Designing a minibinder for the thioredoxin TrxC

The target was thioredoxin TrxC from Xanthomonadaceae.

Target sequence: MDAATTQLACPHCLAINRVPDARMGDDPVCGRCQQPLFTGLPVALTAANAEALLLKSEQPVIIDAWAGWCGPCRSFAPVFAAACQRLEPQFRFVKLDTEAESQLASQFRIQSLPTLIAWQGSRDGGHEVARSSGALPMPAFMQWIAQSYGLA

Starting binder: MPDVTVAFSRDGDIERVTVDGVRYAPLYPEHPPGMPRLRAVYWDERRRLIGLRDDDGQIYLLVLRLLR

In silico complex, binder last:
């Protein structure tokens, strides 16, 4: 039996990495570009990286859809960043700038801001498991994450 | 559900989580207000992710590191 591994796309160069589960907490680096696979900071989700991050990565991905004109989005950003720092490497946190990435926003049918999407990726594919309209304070955000993935 | 106990520091941070006799610490500090009773509602040993719930239903998700 092979040791369990997790397939992850590098957020920097998009190379596919397979990381042993036992080493996920050891600051794994990308085998191609040598950058950390997790920095504690959210990653911008773009047309260029969405396939790799959402359809080639075996992990839950939390998406914050936002725009610069959205006041509640600005207030939520520190909550999202803090959760990212606390919950990596077990969750990937990405931000979708709906103005810069209007086609992605349309594909997700973003109709209000902020919109939070709980996503589950796999080695080849992925799907949305839940979404929430509006900013959440940290306790509610943590609750929402847990409920979305059946962790509570 | 495994046997889980939670120890708090003097300052109210979760200092240690023991799961079936194995000792872990949170990767990042978590400070539940008032040092509430916490019960495990989720455990993934391979990914070292635990979900804890207080008496008010608040969930705390923690990524853990093995002590020692």
């Amino acid at each position: 039996m092979d040791a369990a591994t997790t397939q992850l796309a590098c957020p920097h160069c998009l190379a596919i990495n397979r990381v042993p589960d036992a080493r996920m907490g050891d600051d794994p680096v990308c085998g191609r570009c040598q950058q950390p696979l997790f920095t504690g900071l959210p990653v911008a989700l773009t047309a260029a990286n969405a396939e790799a991050l959402l359809l080639k990565s075996e992990q839950p991905v939390i998406i914050d859809a936002w725009a610069g004109w959205c006041g509640p989005c600005r207030s939520f950003a520190p909550v999202f960043a803090a959760a990212c720092q606390r919950l990596e490497p077990q969750f990937r946190f990405v931000k979708l700038d709906t103005e810069a990435e209007s086609q992605l926003a349309s594909q997700f049918r973003i109709q209000s801001l902020p919109t939070l999407i709980a996503w589950q990726g796999s080695r080849d594919g992925g799907h949305e498991v839940a979404r929430s309209s509006g900013a959440l304070p940290m306790p509610a955000f943590m609750q929402w994450i847990a409920q979305s993935y059946g962790l509570a | 559900m495994p046997d889980v106990t939670v120890a708090f520091s003097r300052d109210g941070d979760i200092e240690r989580v023991t799961v079936d006799g194995v000792r872990y610490a949170p990767l990042y500090p978590e400070h539940p207000p008032g040092m509430p009773r916490l019960r495990a509602v989720y455990w993934d040993e391979r990914r070292r992710l635990i979900g804890l719930r207080d008496d008010d239903g608040q969930i705390y998700l923690l990524v853990l590191r093995l002590l020692r």

All the complexes here were modelled and all the binding outcomes predicted from them, so nothing was measured.

Candidate 1. If the binder had proline in place of Tyr28 and glutamate in place of Gln58, its binding would probably be compromised relative to the starting design, our first parent sequence. Tyr28, in a loop, had rested against the target's Gln85 and Arg86, while Gln58, on a strand, had hydrogen-bonded to the backbone of target Pro139. The candidate could not be placed reliably, and neither replacement could be singled out.

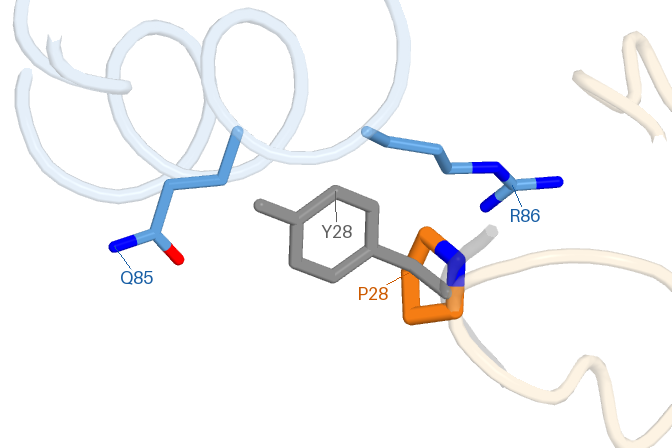
Proline (orange) in place of binder Tyr28 (gray), with target Gln85 and Arg86 (blue). Dashes in these pictures mark polar contacts in a single prediction; a bond that most other predictions lack is treated as absent in the text.

Candidate 2. Carrying asparagine in place of Tyr28, tyrosine in place of Arg47 and threonine in place of Ile59, the binder was predicted to bind less well than the parent sequence. Arg47 had met target Gln90 through packing and a backbone hydrogen bond, and Ile59 had lain against target Gln143, Ala146 and Ala152. With three contact positions altered, no dependable arrangement emerged.

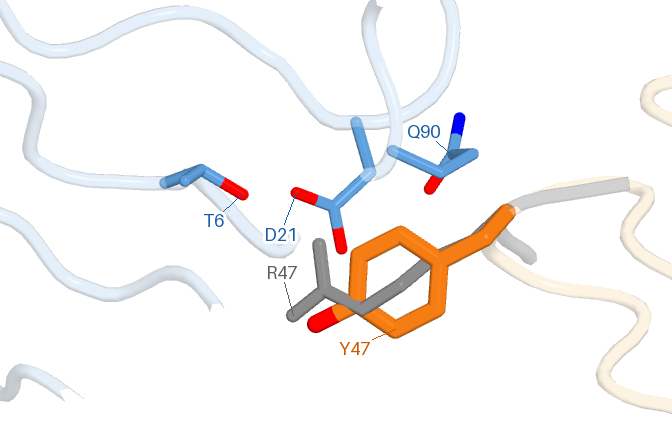
Tyrosine in place of binder Arg47, overlaid on the earlier pose, with target Thr6, Asp21 and Gln90.

Candidate 3. Relative to the parent sequence, arginine in place of Leu27, leucine in place of Glu30 and isoleucine in place of Leu61 made the predicted interaction stronger. Leu27 had only grazed target Glu88, whereas arginine formed a salt bridge with target Asp27, hydrogen-bonded to the Gly25 backbone and leaned on Gly25 and Pro89. Leu30 traded a salt bridge with target Arg86 for packing. Ile61 kept the same hydrophobic target partners, Leu87, Met142, Ile145, Ala146 and Leu151, and binder Leu49 now reached Leu151 too. The credit could not be divided, and all three went forward in the new parent sequence.

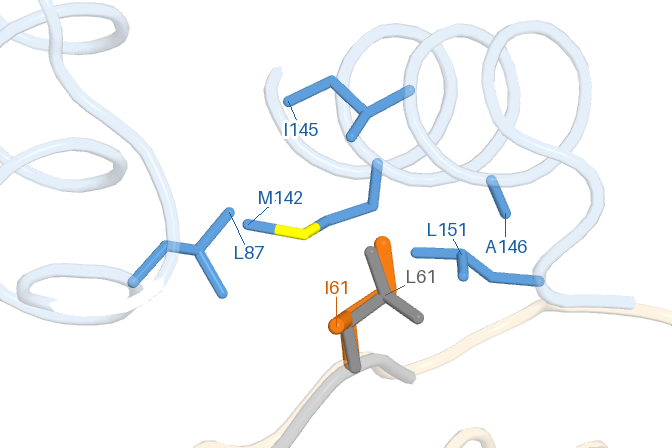
Isoleucine in place of binder Leu61, with target Leu87, Met142, Ile145, Ala146 and Leu151.

Candidate 4. For the binder carrying leucine in place of Met1 and alanine in place of Pro32, the modelled association was disfavored relative to the parent sequence. Neither loop position had touched the target consistently, yet the complex became uncertain. The contacts offered no explanation.

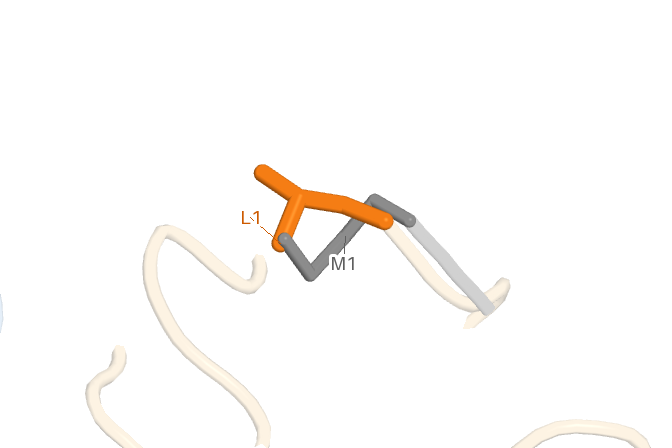
Leucine in place of binder Met1, with no target residue near enough to be drawn.

Candidate 5. If serine were put in place of Tyr42, binding would probably be improved. On this binder strand, tyrosine had simply packed against target Leu151. Serine kept that contact and added a hydrogen bond to the leucine's backbone, so a small polar side chain seemed to fit beside the target's tail better than a large ring. Ser42 joined the parent sequence.

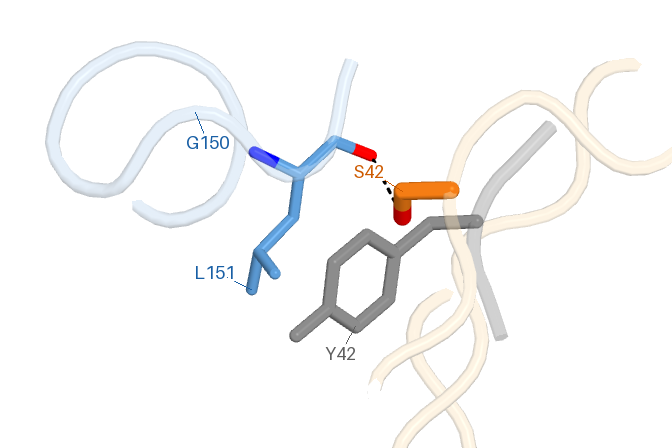
Serine in place of binder Tyr42, with target Gly150 and Leu151.

Candidate 6. Carrying serine in place of Ile59, the binder was, in relation to the parent sequence, greatly impaired in predicted binding. Isoleucine had covered target Gln143 and Ala152 from its strand, and with serine the binder found no convincing position. This site apparently needed more nonpolar bulk than serine could supply.

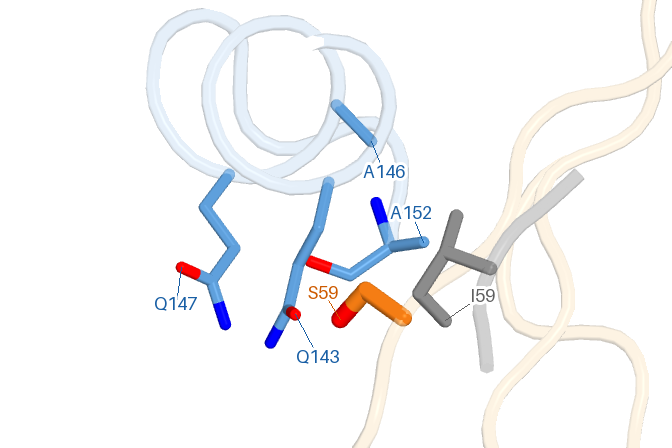
Serine in place of binder Ile59, with target Gln143, Ala146, Gln147 and Ala152.

Candidate 7. Relative to the parent sequence, tryptophan in place of Gln58 made the computed interaction much weaker. Glutamine had sat against Pro139 in a target helix. Aromatic rings often stack well on proline, but here no reliable complex formed, perhaps because the large, rigid indole had too little room.

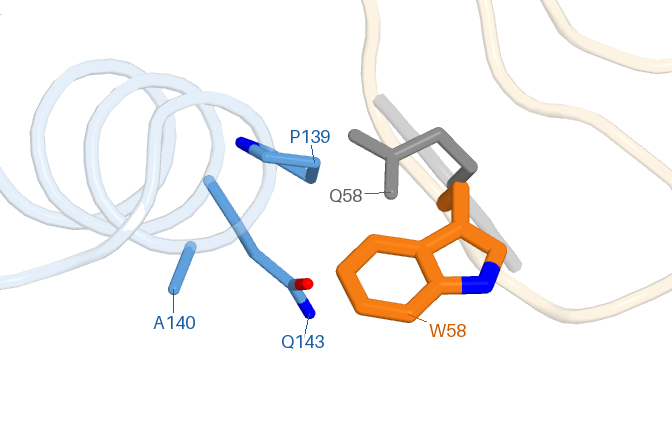
Tryptophan in place of binder Gln58, with target Pro139, Ala140 and Gln143.

Candidate 8. For the binder carrying lysine in place of Ser42, methionine in place of Ile59 and phenylalanine in place of Val63, the predicted association was strongly disfavored. The original residues had touched target Leu151, Gln143, Ala152, Leu87 and Gln90. Now the binder moved to another surface, where Lys42 paired with target Glu99, Met59 met target Trp69, Pro72 and Leu113, and Phe63 lay on target Ser102, Ala105 and Ser106. Three larger side chains may have overfilled the original interface.

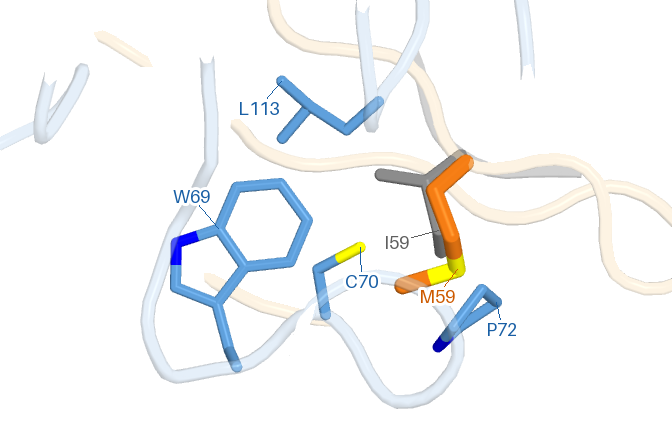
Methionine in place of binder Ile59, with the old binder overlaid on the new pose beside target Trp69, Cys70, Pro72 and Leu113.

Candidate 9. If there were glutamine in place of Arg27, lysine in place of Leu30 and valine in place of Ile61, binding would probably be compromised. Gln27 hydrogen-bonded to the backbone of target Glu88 but lacked the salt bridge to target Asp27. Lys30 no longer touched the like-charged target Arg86, and the shorter Val61 fell short of target Ile145 and Leu151. Any of these losses could have mattered, and a new hydrogen bond from binder Arg65 to the target's Gly25 backbone did not compensate.

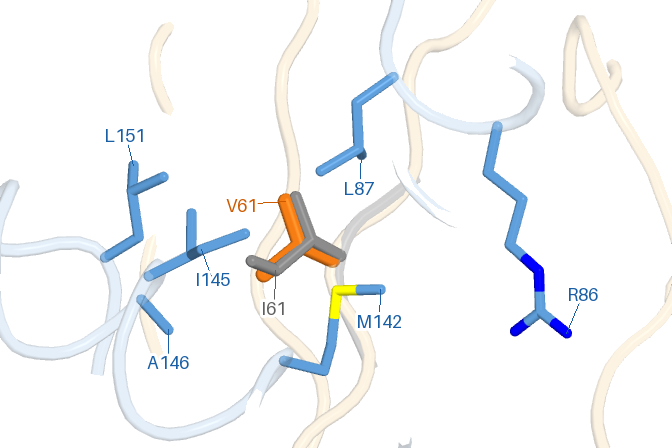
Valine in place of binder Ile61, with target Arg86, Leu87, Met142, Ile145, Ala146 and Leu151.

Candidate 10. Carrying aspartate in place of Tyr28, valine in place of Gln58 and glutamine in place of Tyr60, the binder was essentially unchanged in predicted binding. Asp28 kept contact with target Arg86 but not Gln85, and Val58 let go of target Pro139. Gln60 hydrogen-bonded to Arg86, which Tyr60 had only brushed, while binder Leu30 lost its contact there. Gains and losses may have cancelled, and the parent sequence stayed.

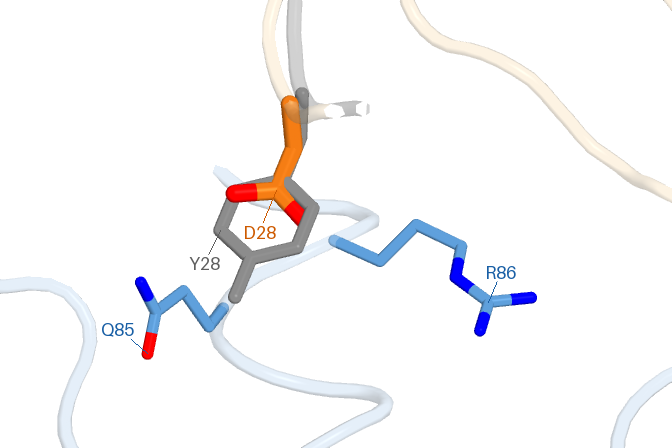
Aspartate in place of binder Tyr28, with target Gln85 and Arg86.

Candidate 11. Relative to the parent sequence, serine in place of Tyr28 and glutamate in place of Gln58 made the modelled interaction stronger. Ser28 exchanged the ring's packing on target Gln85 and Arg86 for a hydrogen bond to the Gln85 backbone. Glu58 lay against target Pro139, as glutamine had. The visible change was at position 28, but neither replacement was tested alone, and both were carried forward.

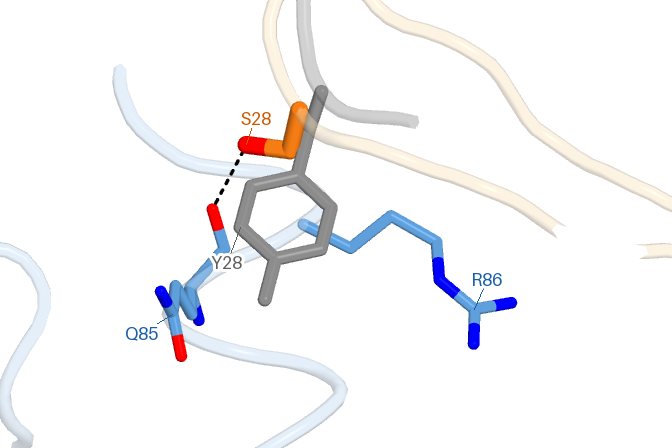
Serine in place of binder Tyr28, with target Gln85 and Arg86.

Candidate 12. For the binder carrying isoleucine in place of Leu49, the computed association was heavily disfavored relative to the parent sequence. This strand position still touched target Phe91 and Leu151 and now reached Gln90 as well, while binder Arg47 stopped packing on Gln90. The two side chains are isomers, so shape was the likely issue: branching nearer the backbone may have disturbed the neighboring contact.

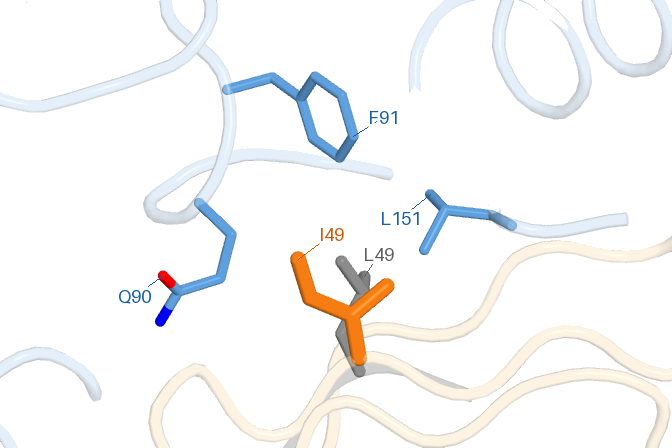
Isoleucine in place of binder Leu49, with target Gln90, Phe91 and Leu151.

Candidate 13. If the binder had tyrosine in place of Arg47, phenylalanine in place of Gly51 and leucine in place of Ile61, binding would probably be severely compromised. Arg47 had held target Gln90, Gly51 had just skimmed target Leu151, and Ile61 had occupied the hydrophobic patch. No trustworthy complex resulted. Leu61 had fitted in the starting design, so suspicion fell more on the two new rings, though neither was isolated.

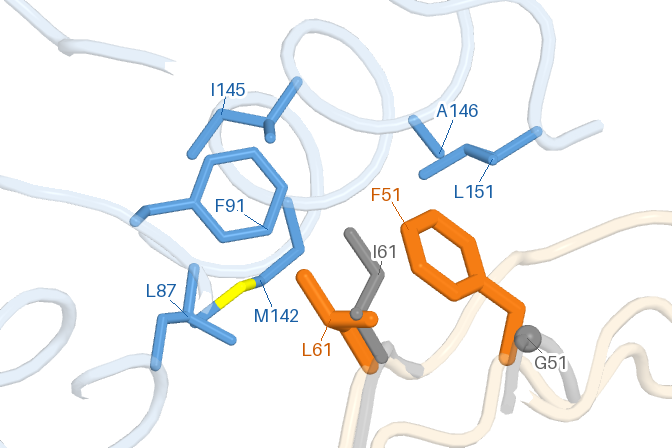
Leucine in place of binder Ile61 and phenylalanine in place of Gly51, with target Leu87, Phe91, Met142, Ile145, Ala146 and Leu151.

Candidate 14. Carrying proline in place of Ser28, the binder was predicted to bind far less well than the parent sequence. Proline packed on target Gln85 and Arg86 but could not donate serine's hydrogen bond, and binder Arg27 lost its packing on target Gly25 and Pro89. Since tyrosine and aspartate had been tolerated without that bond, proline's constraint on the loop seemed the likelier cause.

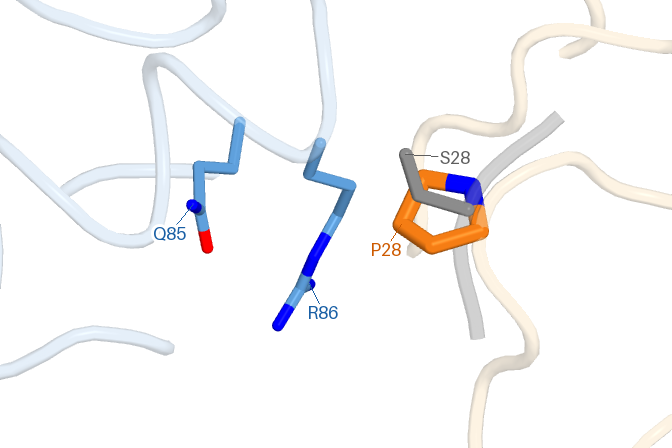
Proline in place of binder Ser28, with target Gln85 and Arg86.

Candidate 15. Relative to the parent sequence, methionine in place of Arg46 made the predicted interaction much weaker. From its loop, arginine had packed on target Asp21 and formed a salt bridge with it. Methionine is long but uncharged, and the binder no longer settled reliably, suggesting that the charge pair was an anchor.

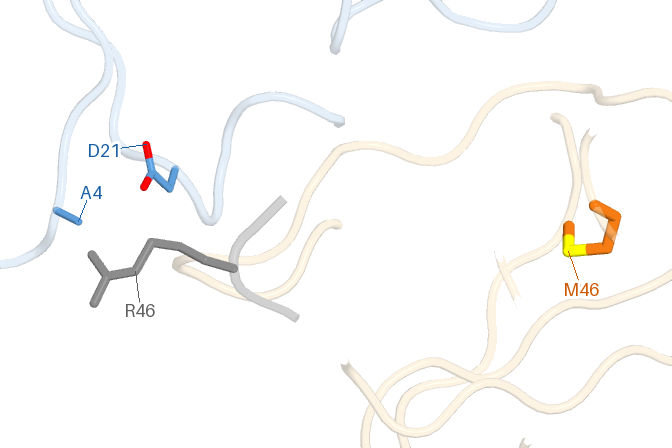
Methionine in place of binder Arg46, overlaid on the earlier pose, with target Ala4 and Asp21.

Candidate 16. For the binder carrying tyrosine in place of Arg27, the modelled association was strongly disfavored. Tyrosine still lay on target Gly25 and Pro89, added Glu88 and even hydrogen-bonded to target Asp27. But the salt bridge and the bond to the Gly25 backbone were gone. Beside this acidic loop, a neutral ring appeared to be a poor substitute for a positive charge.

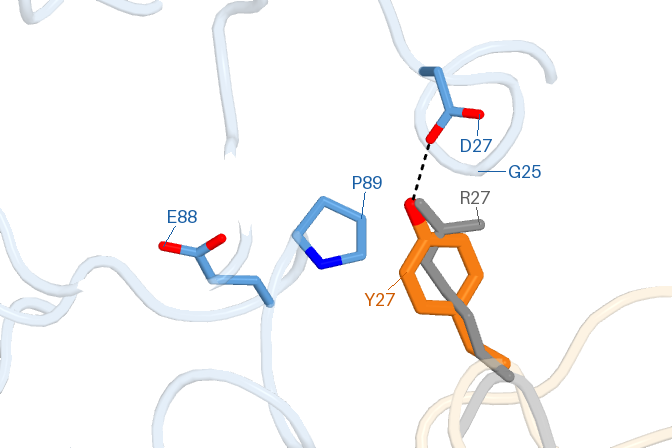
Tyrosine in place of binder Arg27, with target Gly25, Asp27, Glu88 and Pro89.

Candidate 17. If alanine were put in place of Gly51, binding would probably be improved. Glycine had hardly reached target Leu151, whereas the added methyl group packed against it, plausibly filling a small gap and steadying the binder's strand. Binder Ser42 lost its hydrogen bond to the Leu151 backbone, so that bond was apparently dispensable. Ala51 entered the parent sequence.

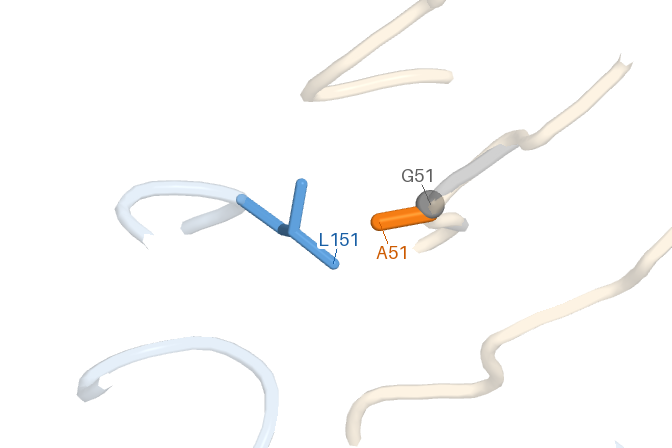
Alanine in place of binder Gly51, with target Leu151.

Candidate 18. Carrying threonine in place of Val63, the binder was greatly impaired in predicted binding. Threonine kept valine's contacts with target Leu87 and Gln90 and added a hydrogen bond to the Arg86 backbone, while binder Leu49 gained contact with Gln90. These contacts did not explain the loss, although burying a hydroxyl beside a leucine may have cost more than the bond returned.

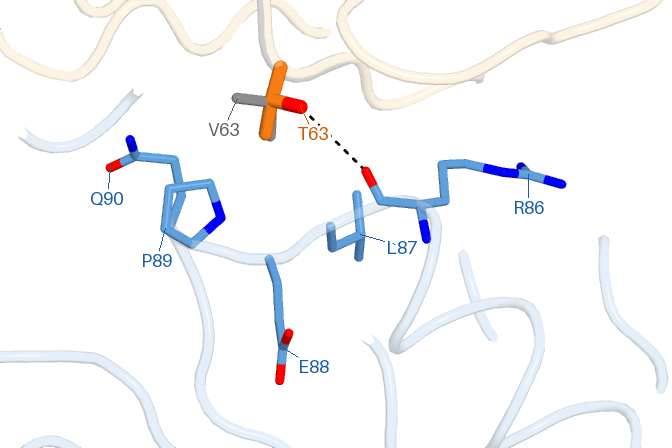
Threonine in place of binder Val63, with target Arg86, Leu87, Glu88, Pro89 and Gln90.

Candidate 19. Relative to the parent sequence, lysine in place of Arg53 and phenylalanine in place of Ile61 made the computed interaction much weaker. Arg53 had scarcely met target Ala152, whereas Ile61 had sat in the middle of the hydrophobic patch. The candidate could not be placed with confidence. An oversized ring in that patch was a plausible cause, though the lysine could not be excluded.

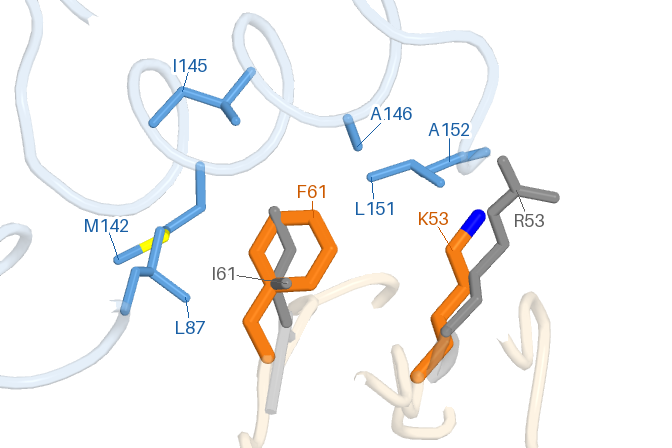
Phenylalanine in place of binder Ile61 and lysine in place of Arg53, with target Leu87, Met142, Ile145, Ala146, Leu151 and Ala152.

The best design overall was candidate 17, which had accumulated Arg27, Ser28, Leu30, Ser42, Ala51, Glu58 and Ile61. Its interface was modelled with confidence, and it was predicted to bind far better than the starting design.

Final binder: MPDVTVAFSRDGDIERVTVDGVRYAPRSPLHPPGMPRLRAVSWDERRRLIALRDDDGEIYILVLRLLR

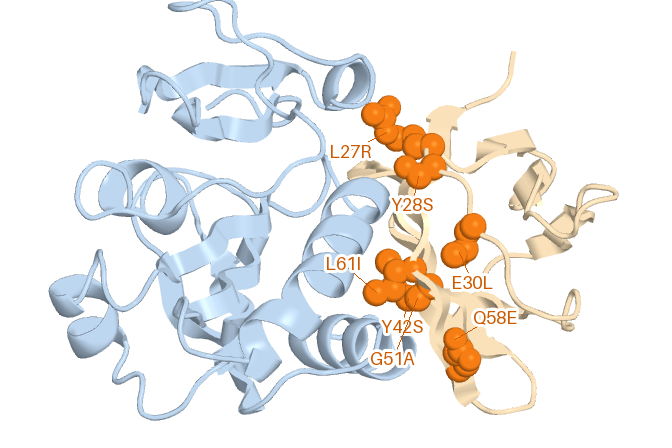
The final complex, with the target pale blue, the binder pale orange and side chains that differ from the start as orange spheres.

So what did this target want? At the center, the predictions favored closely fitted aliphatic side chains on the binder's strands: Ile61 on the target patch of Leu87, Met142, Ile145, Ala146 and Leu151, Leu49 on target Phe91 and Leu151, and Val63 on target Leu87 and Gln90. Around the target's tail, they favored small binder residues, Ser42 and Ala51, beside Leu151, with nonpolar Val41 and Ile59 against Ala152.

At the rim, the predictions favored positive charges facing the target's aspartates, with binder Arg27 meeting Asp27 and binder Arg46 meeting Asp21. Binder Arg47 on target Gln90, Ser28 on Gln85, Leu30 on Arg86 and Glu58 on Pro139 completed the interface, though their separate contributions were less certain.

The predictions argued against neutral replacements at binder positions 27 and 46, proline at 28, isoleucine at 49, tryptophan at 58, and small polar residues at 59 and 63. Aromatic rings at 47, 51, 61 and 63 also fared poorly, but only ever alongside other replacements. Throughout, the modelled binding seemed to depend more on matching shape and charge than on adding contacts.